# Reading an Interface, One Mutation at a Time: A Nanobody Against a Nocardia DUF7683 Domain

The target has a single tryptophan, and it sits in a loop at the edge of the binding site, close to acidic and aromatic neighbors. The target is a DUF7683 domain-containing protein from Nocardia, and the binder is a nanobody.

Target sequence: MRLVVTVFDNASAGLVEEVDVTAVGHESAAELLGVPFENLVYVQPLNSEQVSEISRRTGIALTVDTDKRSYFLEGQAEFPGETWPPVDADE

Starting binder sequence: DVQLVESGGGVVQPGGSLRLSCVASGYLGSFHLVGWYRQAPGKEREKVAHIFLNGATYYADSAKGRFTISRDESKNTVYLQMNSLRPEDTAAYYCRAISLALRREYWGQGTLVTVSS

Folding the sequences together gives this model.
């Protein structure tokens, strides 16, 4: 299972970026979010502290700006090739 | 399968209020984004407001200060409280929900709001 942070613009609802953070570790991610391990298959909202901690643990730069961005963690199947489907961001 | 059902539309006088509801069924997860859209006769559909699963909101300029979007996850329901209604708010109002996990969007069938004296 791949762990991904998805980042959305609060105003446009558009996808800003999608970052593979599987290196954080599934057990560590569940502990950080305070959810059961099995709930990682559901979309989980992230607060600023959780985003910063994922960035620290993985070494991946994640800019935190929760006034303008919303951050989510999700588990994804390991068969990538699917792009984000066209979602109307009202532009 | 997923269904969204809007309710709460009706006929009100200018300055009146309505609360729209969008109830979701058939989905075990949470939608990361839910929005309200409207389409007046002869016009293109436009966004009114949206709310993210983390609570972040957006309002179109026409809605700011008059409308409030909220969600109650325990009821799988998103609300649009509409106050100080004007004739130009007359439209069919639609709920749109997006499942990030499924990479899918869903639309309700709409509820009609008529603001006239």
């Amino acid at each position: 299972m791949r762990l991904v942070v998805t980042v959305f613009d609060n105003a446009s609802a558009g996808l800003v970026e999608e970052v593979d953070v599987t290196a954080v570790g599934h057990e560590s991610a569940a502990e950080l979010l305070g959810v059961p391990f099995e709930n990682l298959v559901y979309v989980q909202p992230l607060n600023s502290e959780q985003v910063s901690e994922i960035s620290r643990r993985t070494g991946i730069a994640l800019t935190v700006d929760t006034d303008k961005r919303s951050y989510f963690l999700e588990g994804q199947a390991e068969f990538p090739g699917e792009t984000w489907p066209p979602v109307d961001a009202d532009e | 399968d997923v269904q969204l059902v809007e309710s709460g539309g009706g006929v009100v006088q200018p300055g009146g209020s309505l609360r729209l509801s969008c109830v979701a069924s058939g989905y075990l997860g949470s939608f990361h984004l839910v929005g309200w859209y409207r389409q007046a006769p002869g016009k293109e559909r436009e966004k009114v407001a949206h709310i993210f699963l983390n609570g972040a909101t957006y309002y179109a300029d026409s809605a700011k200060g008059r409308f409030t979007i909220s969600r109650d996850e325990s009821k799988n329901t998103v609300y649009l409280q509409m106050n100080s209604l004007r004739p130009e708010d007359t439209a069919a109002y639609y709920c749109r929900a997006i499942s990030l996990a499924l990479r899918r969007e869903y639309w309700g069938q709409g509820t009609l709001v008529t603001v006239s004296s």

Numbering simply runs along each chain as shown. The structures and outcomes here are a prediction model's reading of the interface, not laboratory measurements.

That tryptophan is the target's W84. In the starting model, the binder's third loop (CDR3) meets it through I98, L100 and R103, and R103 also forms salt bridges with the target's E18 and E74. In CDR2, the binder's F52 lies among the target's F8, N10, A13, S70 and F72. Each candidate below changes the best design so far.

## I98→D

What happens when I98, in the binder's CDR3, becomes aspartate?

Prediction: the effect is positive, and D98 is carried forward. I98 rested against the target's W84 and V87, while D98 has no lasting contact, and the binder's L100 also loses W84. The contacts therefore don't explain the gain; they show only that this greasy patch is dispensable in the model.

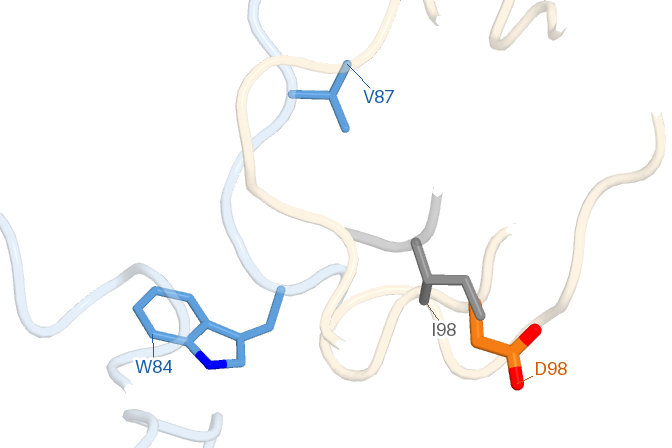
Binder mutation I98→D, with the old side chain in gray, the new one in orange, and the target's W84 and V87 in blue. Here and below, any dashes link polar atoms that lie close in one sampled model; the text follows the consensus of the predictions, so the two can differ.

## F52→D with Y58→A

Both mutations fall in the binder's CDR2. How does the pair fare?

Prediction: this candidate is expected to diminish binding greatly, and the best design so far stays. F52 touched the target's F8, N10, A13, S70 and F72, and Y58 touched A11. The model no longer settles on a pose, so new contacts can't be read. A charged side chain probably suits the aromatic pocket poorly, but the two mutations are not separated.

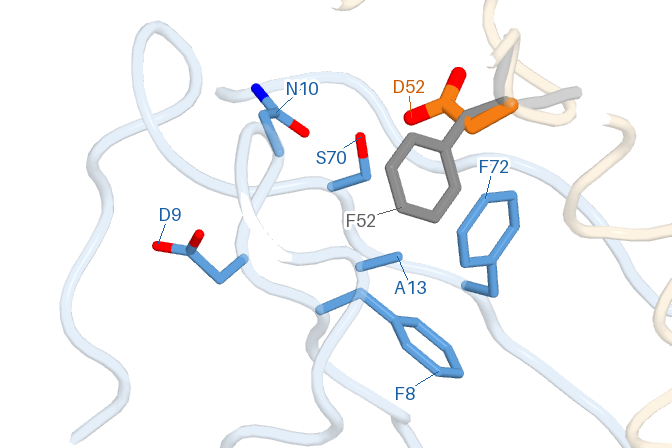
Binder mutation F52→D, laid onto the earlier design's pose, near the target's F8, D9, N10, A13, S70 and F72.

## H50→Y

Does tyrosine serve better than histidine at position 50, in the binder's CDR2?

Prediction: the effect is strongly negative, and H50 remains. H50 hydrogen-bonds to the backbone of the target's N10 and touches A13. Y50 keeps both and adds hydrogen bonds to the backbone of A11, S12 and A13. More contacts do not mean a better candidate here; the larger side chain may fit less comfortably.

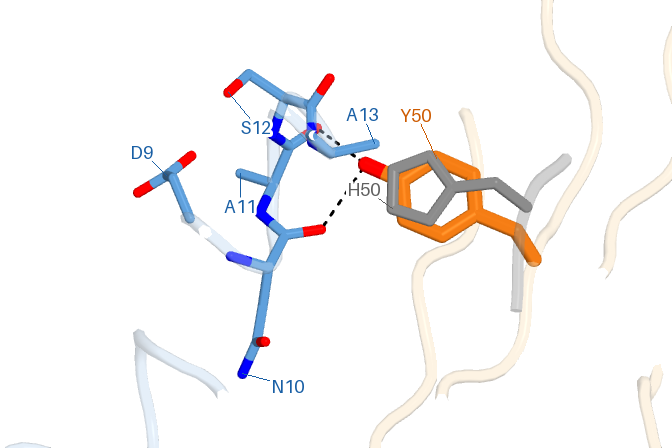
Binder mutation H50→Y near the target's D9, N10, A11, S12 and A13.

## F52→H

Histidine is also a ring, but a more polar one. Can it replace F52?

Prediction: binding is predicted to diminish by a large margin, so F52 stays. With this single mutation, the model loses its firm placement of the binder against the target's F8, N10, A13, S70 and F72. Histidine's greater polarity is a likely reason.

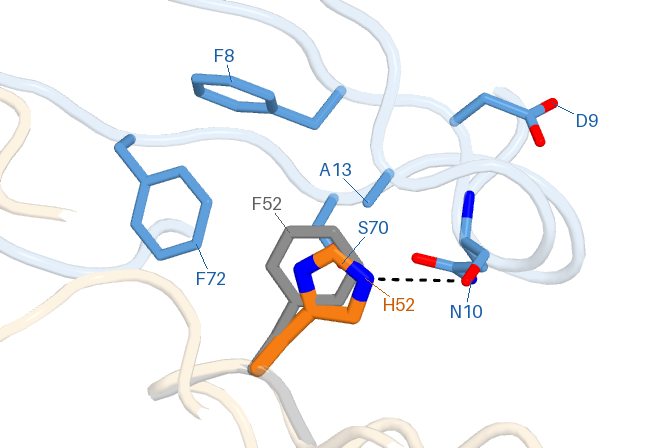
Binder mutation F52→H near the target's F8, D9, N10, A13, S70 and F72.

## S30→N with F52→L

S30 is in CDR1 and F52 in CDR2. What does the combination do?

Prediction: a large negative effect, and neither mutation is kept. N30 gains a hydrogen bond to the backbone of the target's V43, which S30 only grazed, and the binder's L53 now reaches V43 too. Meanwhile L52 keeps just light touches on N10, S70 and F72. Leucine is greasy but not aromatic, and that lost ring may outweigh the gains, though the pair leaves this open.

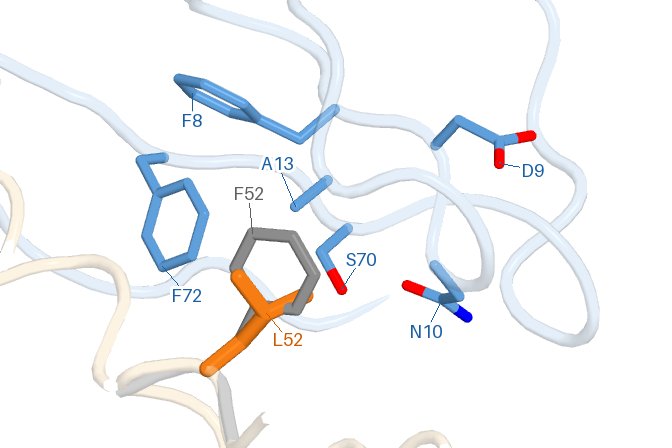
Binder mutation F52→L near the target's F8, D9, N10, A13, S70 and F72.

## L28→Y with F52→D and A101→V

Here one mutation falls in each CDR of the binder. What is the joint result?

Prediction: this candidate is far worse in the model, and all three mutations are dropped. Before, L28 met the target's D88, F52 filled its usual pocket and A101 met P85. Afterward no reliable pose emerges. Aspartate's charge among aromatic residues is again a plausible problem, but the trio can't assign blame.

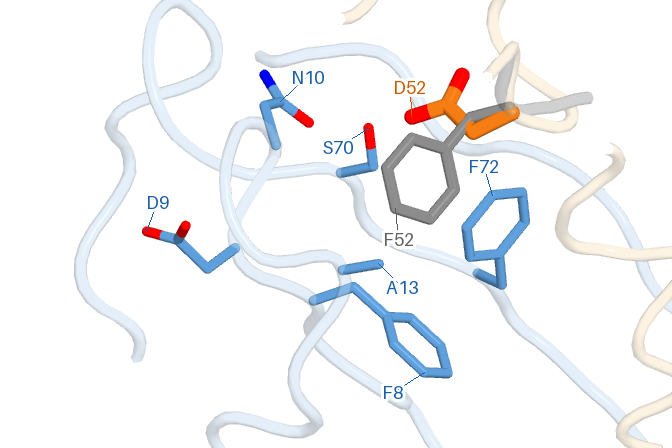
Binder mutation F52→D, laid onto the earlier design's pose, near the target's F8, D9, N10, A13, S70 and F72.

## H32→Y with H50→M and A56→L

H32 is in CDR1; H50 and A56 are in CDR2. Can the binder take all three?

Prediction: the effect is heavily negative, and the best design so far is unchanged. H32 had touched the target's F8 and F72, H50 had bonded to N10's backbone, and A56 had lightly met N10 and S70. The model finds no dependable pose for the new set. Methionine cannot offer histidine's side-chain hydrogen bond, which may contribute.

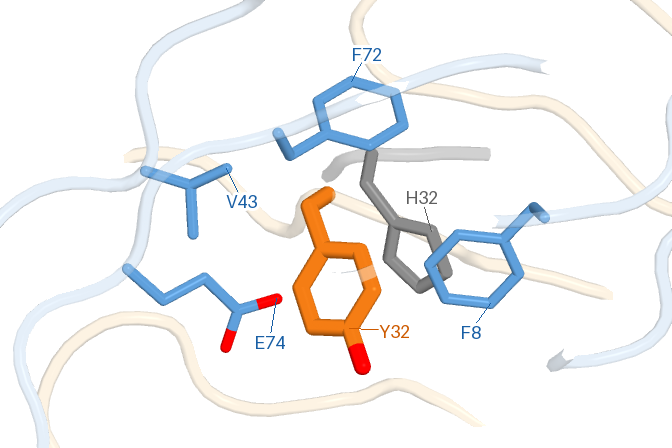
Binder mutation H32→Y near the target's F8, V43, F72 and E74.

## L33→F with N54→R

L33 lies in CDR1 and N54 in CDR2. What follows when both grow larger?

Prediction: binding is predicted to fall sharply, and neither mutation is kept. L33 made only slight contact with the target's A13, whereas N54 hydrogen-bonded to S70. The new pose is too uncertain to interpret. Arginine's bulk may be hard to fit where asparagine sat, but F33 could matter as well.

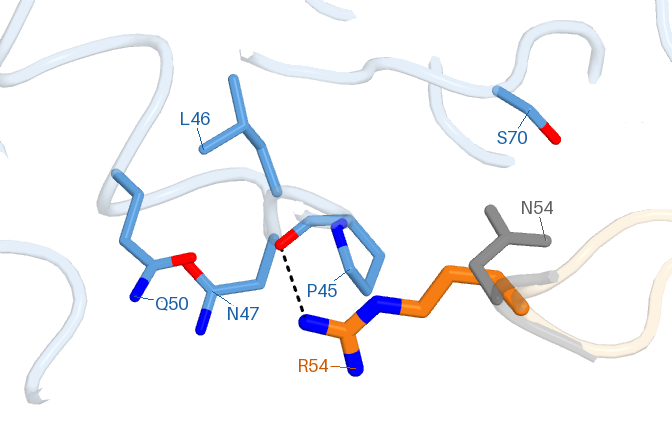
Binder mutation N54→R near the target's P45, L46, N47, Q50 and S70.

## L102→E with R103→K

These neighbors sit in CDR3. What if one gains a negative charge while the other keeps its positive one?

Prediction: the pair is expected to boost binding, and both E102 and K103 are carried forward. L102 had only brushed the target's W84, and E102 makes no lasting contact. K103 preserves the salt bridge to E18, as its positive charge allows, and the binder's L53 gains contact with P45. The contacts don't show which mutation brings the gain.

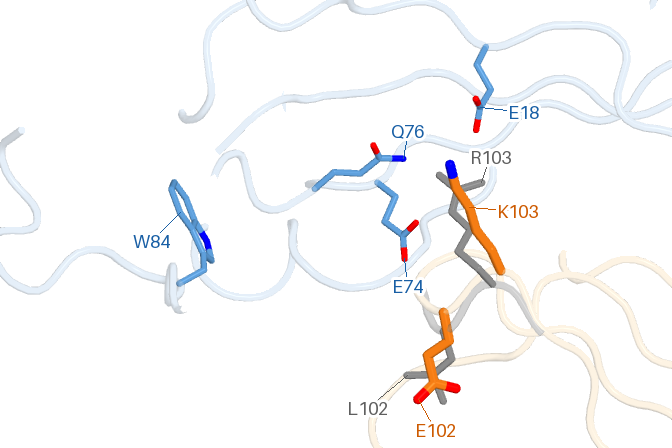
Binder mutations L102→E and R103→K near the target's E18, E74, Q76 and W84.

## S30→G

Glycine removes the side chain of S30 in CDR1. Does that matter?

Prediction: yes, the effect is negative, and S30 stays. S30's light touch on the target's V43 disappears with G30. Since this mutation stands alone, even that small contact may be worth having.

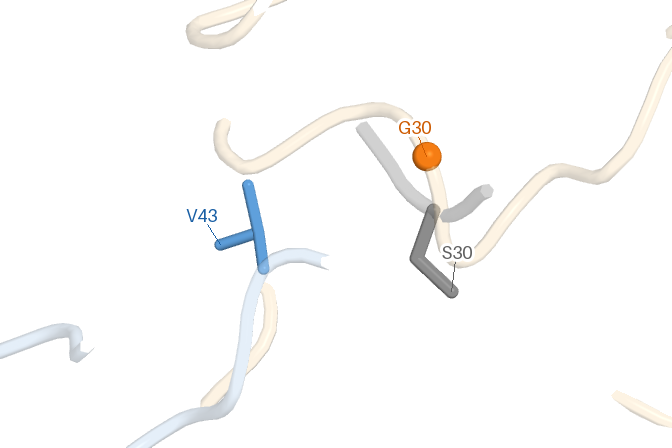
Binder mutation S30→G near the target's V43.

## L33→W with F52→W

One tryptophan enters CDR1 and another CDR2. Do the larger rings help?

Prediction: the predicted effect is negative, and both are set aside. W33 gains a hydrogen bond to the backbone of the target's A13 and fuller contact with it. W52 keeps F52's contacts and adds D9 and a hydrogen bond to N10's backbone. Elsewhere, the binder's N54 loses its bond to S70, and L100 lets go of F8 and E74. The bulk may disturb these neighbors, costing more than it earns.

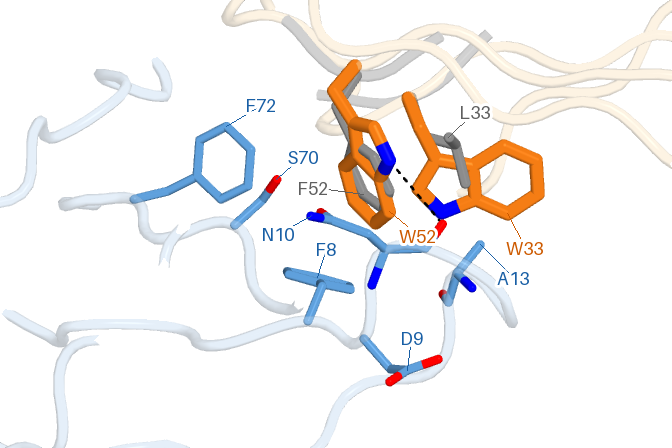
Binder mutations L33→W and F52→W near the target's F8, D9, N10, A13, S70 and F72.

## Y58→F with A101→I

Y58 in CDR2 loses a hydroxyl, and A101 in CDR3 gains a greasy side chain. What is the outcome?

Prediction: this candidate is predicted to diminish binding, so neither change is adopted. F58 still rests on the target's A11. A101's backbone hydrogen bond to E74 is lost, while I101 meets Y42 and V43, the binder's L100 gains V43, and K103 gains a salt bridge to E74. With so many gains, the contacts do not explain the decline.

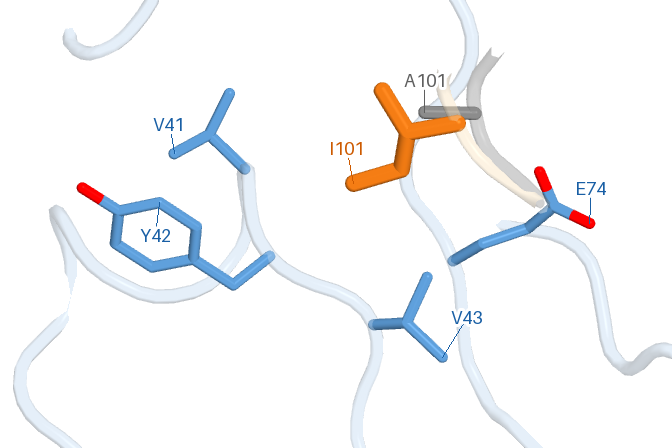
Binder mutation A101→I near the target's V41, Y42, V43 and E74.

## L28→S with Y58→W

L28 in CDR1 becomes small and polar, while Y58 in CDR2 becomes larger. Where does that leave the design?

Prediction: essentially no change, and the best design so far stands. S28 meets the target's Y42 more fully than L28 did, and W58 holds on to A11. An aromatic ring is kept at position 58, which may be why that contact survives.

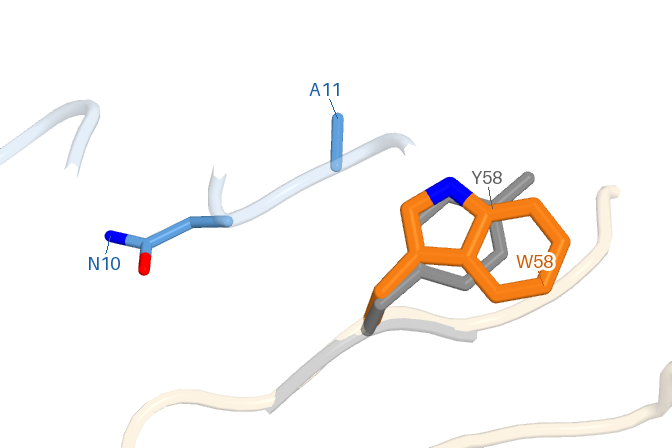
Binder mutation Y58→W near the target's N10 and A11.

## L28→V with S30→F

Both mutations are in CDR1. Does a greasier S30 position pay off?

Prediction: the effect is neutral, and neither mutation is carried forward. V28 gains fuller contact with the target's Y42, and F30 merely grazes V43, as S30 did. The little that changes at the interface fits the flat result.

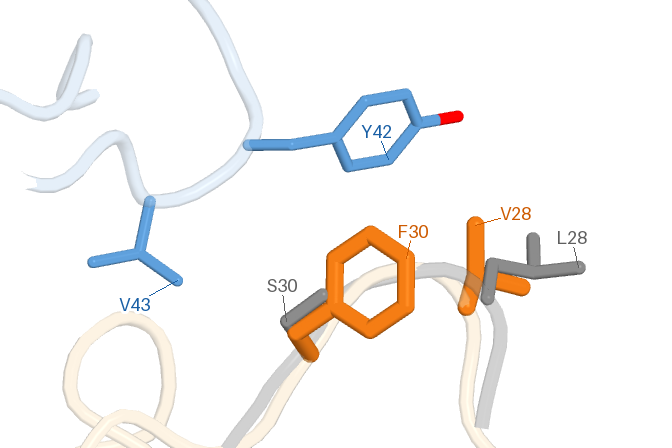
Binder mutations L28→V and S30→F near the target's Y42 and V43.

## S30→T with F52→W and A101→Y

All three CDRs change again. What does the model make of it?

Prediction: a strongly negative effect, and all three mutations are rejected. T30 loses the light contact with the target's V43. W52 retains F52's contacts and adds a hydrogen bond to N10's backbone. A101's backbone hydrogen bond to E74 gives way to Y101's faint touch. These losses may contribute, but their small size doesn't clearly account for so large a drop.

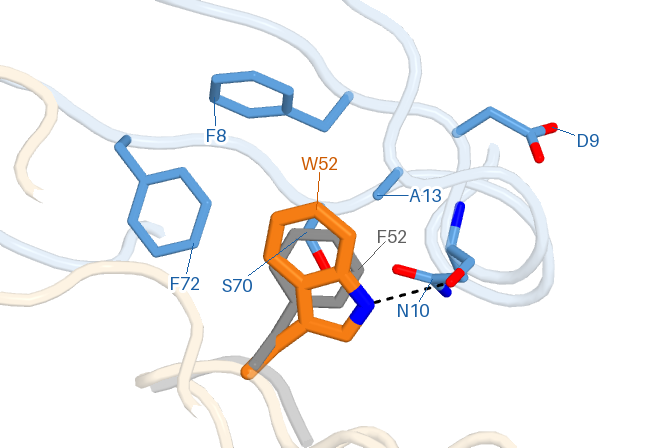
Binder mutation F52→W near the target's F8, D9, N10, A13, S70 and F72.

## Y58→F with A101→R and K103→R

F58 sits in CDR2, and two arginines enter CDR3. How does this combination fare?

Prediction: the effect is positive, and all three mutations are carried forward. F58 keeps the target's A11, and R103 keeps the salt bridge to E18. R101 gives up A101's backbone hydrogen bond to E74 but lightly touches V41, Y42, E74, T83, W84 and P85. Its positive charge near acidic E74 may help, though the three mutations are not tested apart.

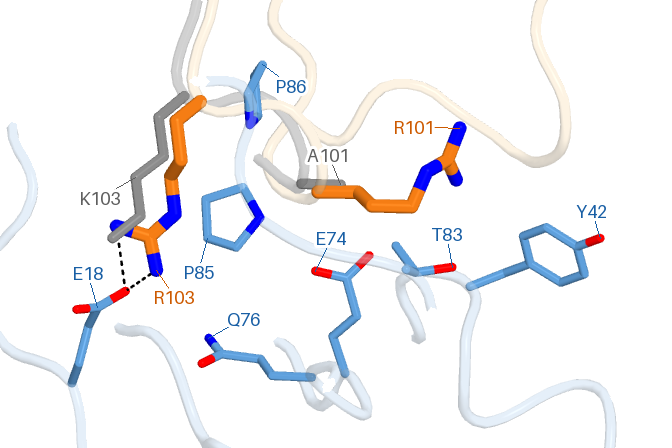
Binder mutations A101→R and K103→R near the target's E18, Y42, E74, Q76, T83, P85 and P86.

## The design that results

This last candidate is the best overall, and its predicted improvement over the start is large. It differs from the start by Y58→F, I98→D, A101→R and L102→E; position 103 has returned to arginine.

Final binder sequence: DVQLVESGGGVVQPGGSLRLSCVASGYLGSFHLVGWYRQAPGKEREKVAHIFLNGATFYADSAKGRFTISRDESKNTVYLQMNSLRPEDTAAYYCRADSLRERREYWGQGTLVTVSS

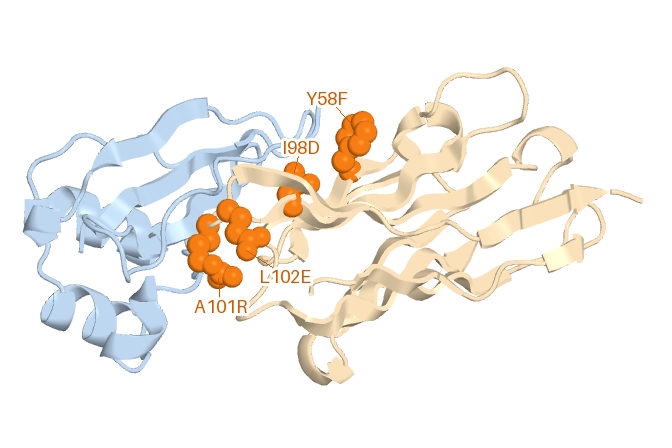
The whole final complex, with the target in pale blue, the binder in pale orange, and the side chains that differ from the start as orange spheres.

## What this target wants from a binder

The predictions most consistently favor phenylalanine at binder position 52, set among the target's F8, N10, A13, S70 and F72. Histidine alone fails there in the model, and candidates with aspartate, leucine or tryptophan also fall short, though always alongside other mutations. Avoid charge or added polarity there, and don't assume that a bigger ring is better.

At position 50, the predictions favor histidine, bonded to N10's backbone; tyrosine alone is heavily disfavored despite its extra bonds. At 103, they favor a positive charge facing E18, and both lysine and arginine keep that salt bridge. Arginine at 101 looks promising near E74, while valine, isoleucine and tyrosine appear only in weaker combinations.

An aromatic residue at 58 keeps contact with A11, but whether phenylalanine beats tyrosine is unresolved. At 30, keep at least a small side chain near V43, since glycine alone is unfavorable. Position 28 looks tolerant, with serine and valine both appearing in neutral pairs. N54, bonded to S70, and H32, against F8 and F72, are sensible to keep, though their replacements were never isolated. Finally, position 98 needs no greasy contact: aspartate is favored there, for reasons the contacts leave open.